# Shaping a nanobody against PutR

The target is PutR from Gammaproteobacteria: MRRLERDGFITGYVALADAALLNANTVAFIQVLLTNTSTENLRAFNREMRALAEVESCHMVAGGFDYLIKIRCADMQHYQRFLGEKLAAIPLVAQTHTYVVIEEVKSETAIPLDNVPR

The starting binder is a nanobody: QVQLQESGGGTVQPGGSLKLSCSAAPEPGYSILSIGWFRQAPGQEREFVAGIIWRNGRPYYADSVKGRFTISRDNAMNAVYLQMNSVKAEDTAVYYCAAKVLETEYGIRDFEEYWGQGTQVTVSS

The site on PutR comprises a helical stretch from Met76 to Ala89, a loop carrying Ile90, Pro91 and Val93, a strand from Ala94 to Val100, and the loop residues Thr35 and Asn36. Numbering is sequential along each chain, not by an antibody scheme.

All structures and binding changes here are a model's predictions, not experimental observations. Each round makes one or more swaps in the nanobody and compares the result with the working design, the best so far.

## Round 1: What does Lys100→Tyr do in CDR3?

The variant is predicted to bind far worse and is dropped. The binder's Lys100 hydrogen-bonds to the target backbone at Ala88, Ile90 and Val93, where the helix ends. A positive amine suits the carbonyl oxygens exposed at such an end, and tyrosine probably cannot replace it. No reliable pose emerges for the variant.

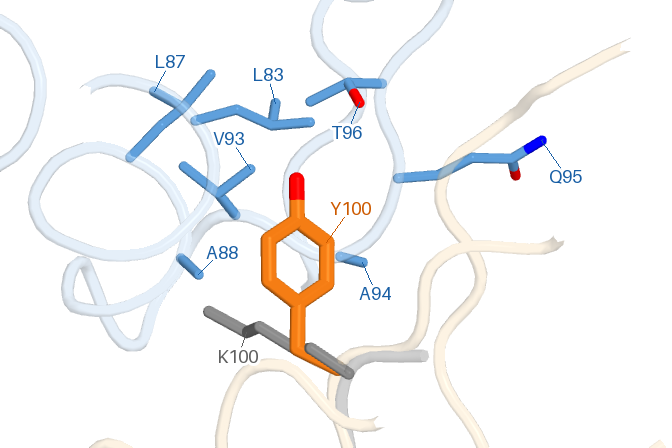
Lys100→Tyr is laid onto the earlier pose near target Ala88 and Val93, with the old side chain gray, the new one orange and target residues blue. In every panel, a dashed line is a polar contact in that particular model; the description keeps to bonds found in a majority of the models.

## Round 2: How does Ser34→Pro + Lys100→Glu fare?

The calculation strongly disfavors the pair, so the starting design stays. Ser34 in CDR1 and Lys100 both donate hydrogen bonds to the backbone of the target's Ala88, which neither proline nor charged glutamate can do. That may explain the failure, but the new pose is uncertain and neither swap can be singled out.

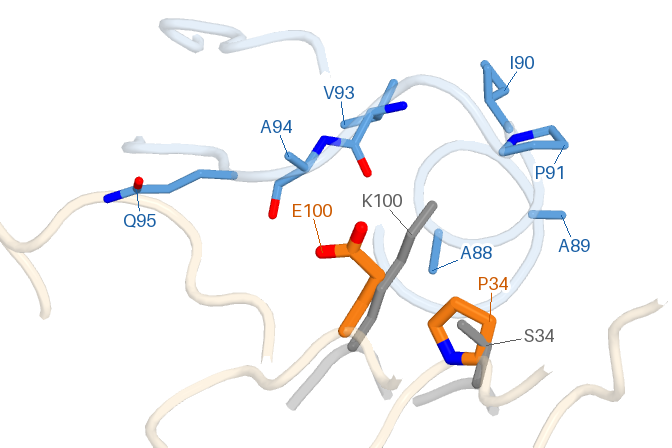
Ser34→Pro + Lys100→Glu is overlaid on the earlier pose beside target Ala88, Ile90 and Val93.

## Round 3: What follows from Tyr60→Glu in CDR2?

Predicted binding is about the same, and the swap is not kept. Tyr60 rests on the target's Ala89, whereas glutamate only grazes Pro91. Elsewhere, small gains accompany losses such as the binder's Ser34 bond to Ala88. This ring seems to contribute little.

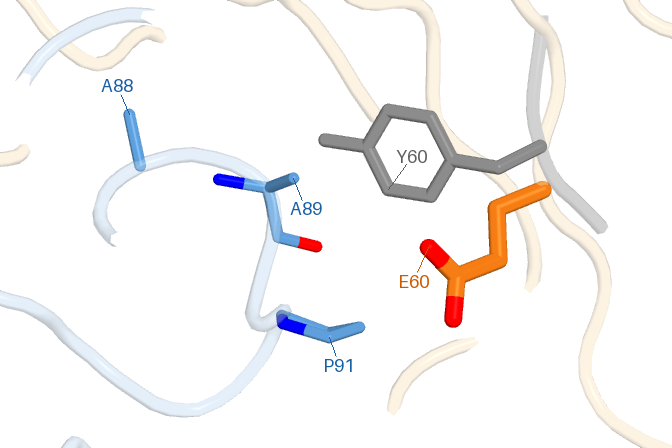
Tyr60→Glu is shown with target Ala88, Ala89 and Pro91.

## Round 4: What is the effect of Phe111→Arg in CDR3?

This variant is expected to be a much weaker binder and is discarded. Phe111 nestles between the target's helix and strand, against Leu83, Leu87, Ala88, Val93 and Ala94 to Thr96, while its backbone pairs with Thr96. Burying a charge in this largely nonpolar pocket is probably costly, and the model finds no dependable pose.

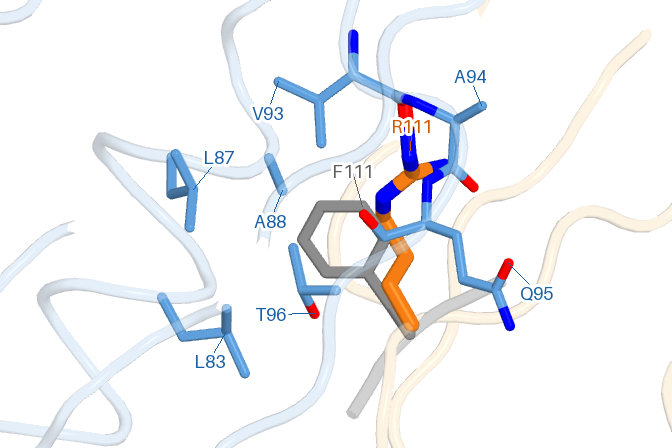
Phe111→Arg is shown among target Leu83, Leu87, Val93 and Thr96.

## Round 5: How does Arg109→Tyr compare in CDR3?

It is superior by the score and becomes the working design. Like arginine, tyrosine lies against the target's Gln80 and hydrogen-bonds through its backbone to Tyr79. It also reaches Leu83, and covering that nonpolar side chain plausibly explains the gain.

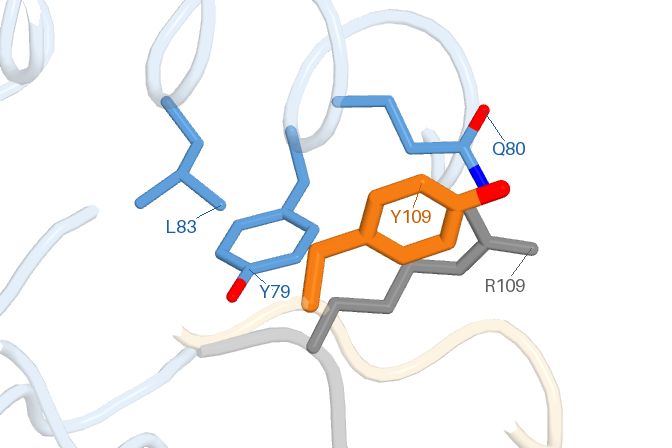
Arg109→Tyr is shown with target Tyr79, Gln80 and Leu83.

## Round 6: What does Ser34→Phe do in CDR1?

The calculation favors it, and it joins Tyr109 in the working design. Serine's hydrogen bond to the target's Ala88 gives way to a ring lying across Ala88 and Ala89. These small alanines probably offer a flat surface that rewards nonpolar cover. The binder's Asp110 also gains a hydrogen bond to Thr96.

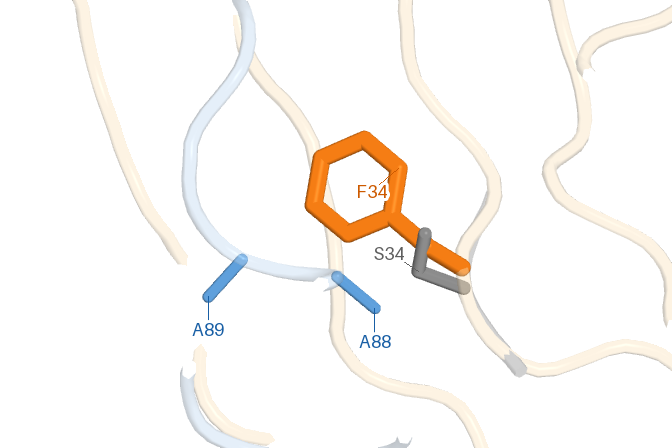
Ser34→Phe is shown beside target Ala88 and Ala89.

## Round 7: What happens with Phe111→Leu?

The variant is predicted to bind worse, so Phe111 stays. Leucine preserves the backbone pairing with the target's Thr96 but loses touch with Leu87, Ala94 and Gln95. Being nonpolar is apparently not enough, as the smaller side chain seems to underfill the pocket.

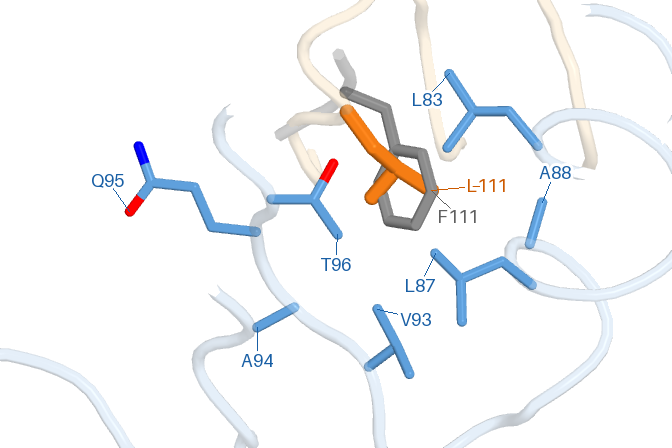
Phe111→Leu is shown among target Leu83, Leu87, Ala94 and Gln95.

## Round 8: Where does Leu33→Phe + Tyr109→Phe lead?

The pair is far inferior by the score and is set aside. In CDR1, Phe33 spreads from the target's Gly84 onto Leu83 and Ala88. Meanwhile, the binder's residue 109 loses Leu83 and its backbone bond to Tyr79. The two rings may compete for space, but neither swap is tested alone.

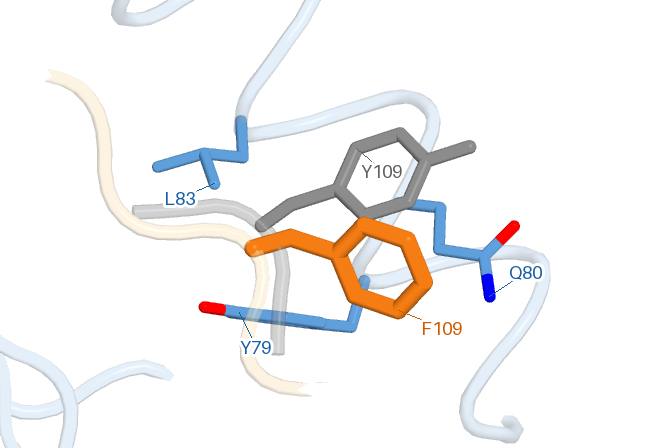
Tyr109→Phe is shown with target Tyr79, Gln80 and Leu83.

## Round 9: What comes of Tyr109→Pro?

The score is essentially unchanged, and Tyr109 remains. Proline keeps the backbone bond to the target's Tyr79 and still touches Tyr79, Gln80 and Leu83. This suggests that backbone placement and contact with Leu83 matter more here than an aromatic ring or a hydroxyl.

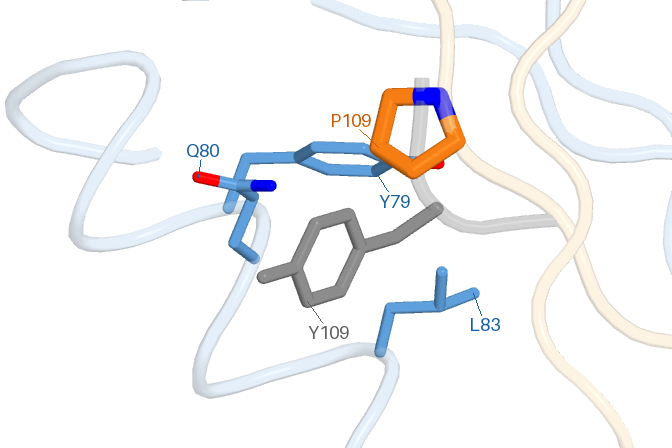
Tyr109→Pro is shown with target Tyr79, Gln80 and Leu83.

## Round 10: How does Asp110→Thr fare in CDR3?

A much weaker binder is expected, and the swap is rejected. Asp110 hydrogen-bonds to the target's Thr96 and Thr98, including the backbone of Thr98. Threonine sits against Thr96 and His97 but makes none of these bonds. A carboxylate, with two accepting oxygens, appears well matched to this polar strand.

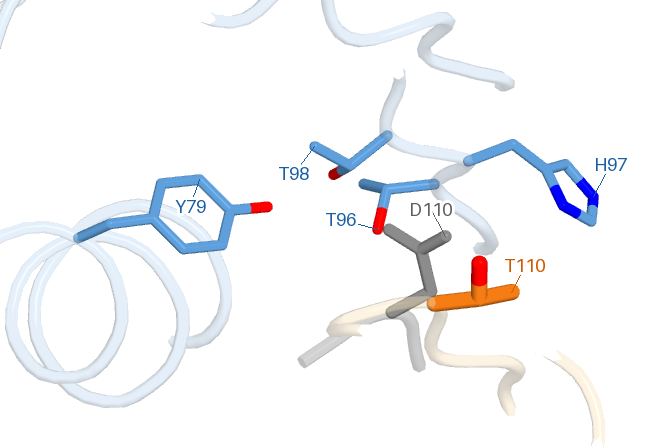
Asp110→Thr is shown beside target Thr96, His97 and Thr98.

## Round 11: What does Leu33→Met change?

Predicted binding is worse, so Leu33 stays. Both side chains touch the target's Gly84, and that contact does not explain the difference. The effect may be indirect, since the binder's Tyr109 loses Leu83 and its Asp110 trades a bond to Thr96 for one to His97.

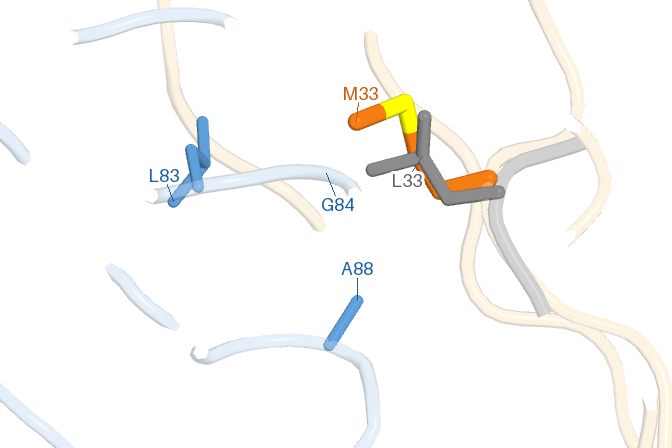
Leu33→Met is shown with target Leu83, Gly84 and Ala88.

## Round 12: What does Ile53→Leu + Arg55→Ser do in CDR2?

The pair is predicted to bind better, and both swaps enter the working design. Leu53 keeps isoleucine's contact with the target's Glu85 but leaves Ala88 and Ala89. Ser55, like the arginine it replaces, only brushes Glu85. The binder's Trp115 meets Thr35, while other contacts lapse. These shifts do not clearly explain the gain, and neither swap can claim it alone.

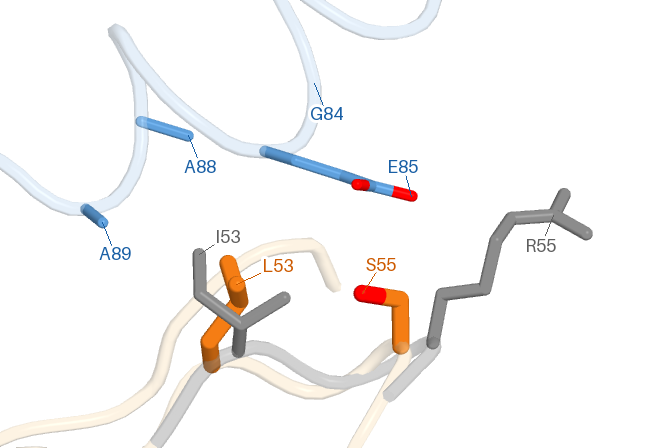
Ile53→Leu + Arg55→Ser is shown near target Glu85, Ala88 and Ala89.

## Round 13: What results from Asp110→Gln + Phe111→Tyr?

The calculation strongly disfavors the pair, and neither swap is kept. Gln110 still bonds to the backbone of the target's Thr98 but loses the bonds to both threonine side chains. Tyr111 trades packing on Leu87 for a hydrogen bond to its backbone. A thinner polar network, a hydroxyl in the pocket, or both could be responsible.

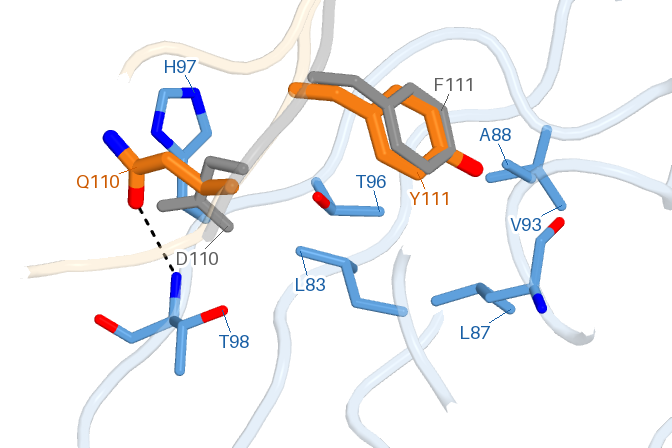
Asp110→Gln + Phe111→Tyr is shown with target Leu87, Thr96, His97 and Thr98.

## Round 14: How does Glu105→Tyr + Glu113→Leu compare in CDR3?

This variant is expected to be a stronger binder and becomes the working design. Position 105 has no lasting target contact before or after. Leu113 gives up glutamate's hydrogen bond to the target's Thr35 but keeps the packing and backbone pairing with Ala94. The framework's Phe38 replaces Trp115 against Thr35. Shedding charge beside Ala94 may help, though the two swaps cannot be separated.

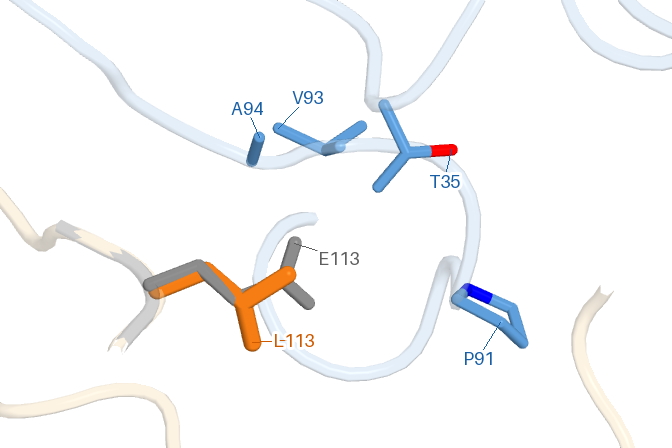
Glu113→Leu is shown with target Thr35, Pro91, Val93 and Ala94.

## Round 15: What happens with Phe34→Tyr + Lys100→Arg?

The pair is far inferior by the score and is dropped. Tyr34 leaves the target's Ala89 and only skims Ala88 and Pro91. Arg100 retains the positive charge and the backbone bonds to Ala88 and Val93, but bonds to Pro91 instead of Ile90. The binder's Phe111 also loses Ala94. Either larger side chain might disturb the fit around the helix end.

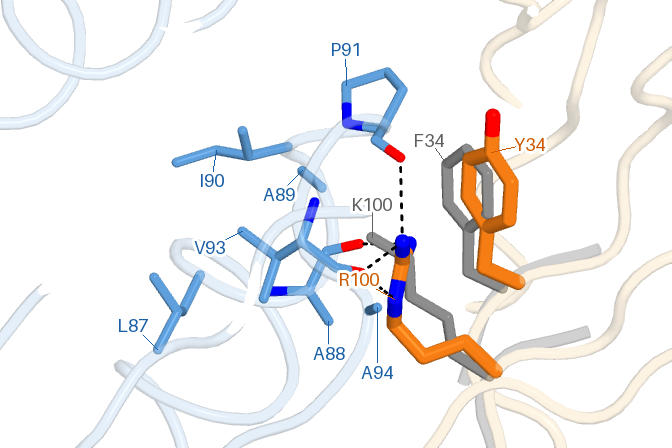
Phe34→Tyr + Lys100→Arg is shown near target Ala88, Ala89, Ile90 and Pro91.

## Round 16: What is the effect of Ile108→Tyr in CDR3?

The variant is predicted to bind worse, so Ile108 stays. Isoleucine touches the target's Thr98 and Val100, while tyrosine meets only Val100. The neighboring Tyr109 also loses a backbone bond to Thr98, suggesting that the bulkier ring eases the loop away from the strand.

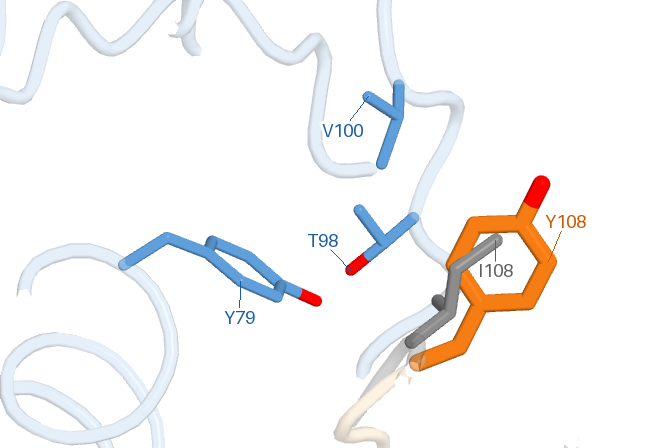
Ile108→Tyr is shown with target Tyr79, Thr98 and Val100.

## The final design

The best design overall comes from round 14: QVQLQESGGGTVQPGGSLKLSCSAAPEPGYSILFIGWFRQAPGQEREFVAGILWSNGRPYYADSVKGRFTISRDNAMNAVYLQMNSVKAEDTAVYYCAAKVLETYYGIYDFELYWGQGTQVTVSS

It carries Ser34→Phe + Ile53→Leu + Arg55→Ser + Glu105→Tyr + Arg109→Tyr + Glu113→Leu. It is predicted to bind far better than the starting nanobody, and its interface is modelled with confidence.

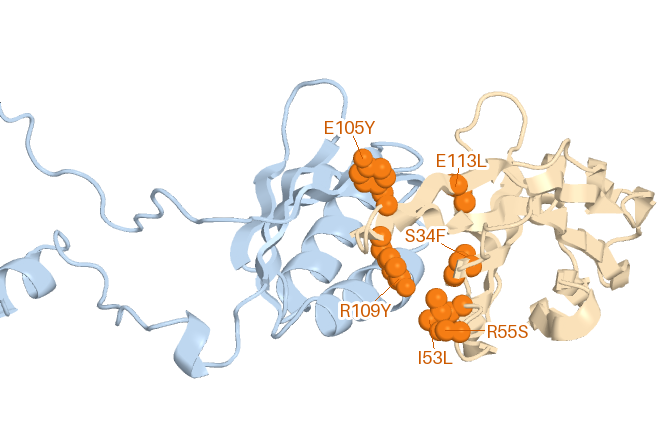
The final complex shows the target in pale blue, the binder in pale orange and side chains that differ from the start as orange spheres.

## What PutR wants from a binder

The predictions favor an interface built on three CDR3 residues: Lys100 bonding to the target backbone at the helix end, Asp110 bonding to the target's Thr96 and Thr98, and Phe111 filling the pocket between helix and strand. Backbone pairing from binder positions 111 and 113 to the target's Thr96 and Ala94 accompanies them.

Around this core, the calculation favors well-fitted nonpolar contact: tyrosine or proline at binder position 109 against the target's Leu83, Phe34 over Ala89, Leu33 on Gly84 and Ile108 on the strand. Leu53 with Ser55, and Tyr105 with Leu113, are supported only as pairs, while position 60 tolerates glutamate.

The predictions argue against tyrosine at binder positions 100 and 108, threonine at 110, a charged or smaller side chain at 111, and methionine at 33. Even conservative swaps in the core call for caution, since every tested variant that alters Lys100, Asp110 or Phe111 is predicted to bind worse.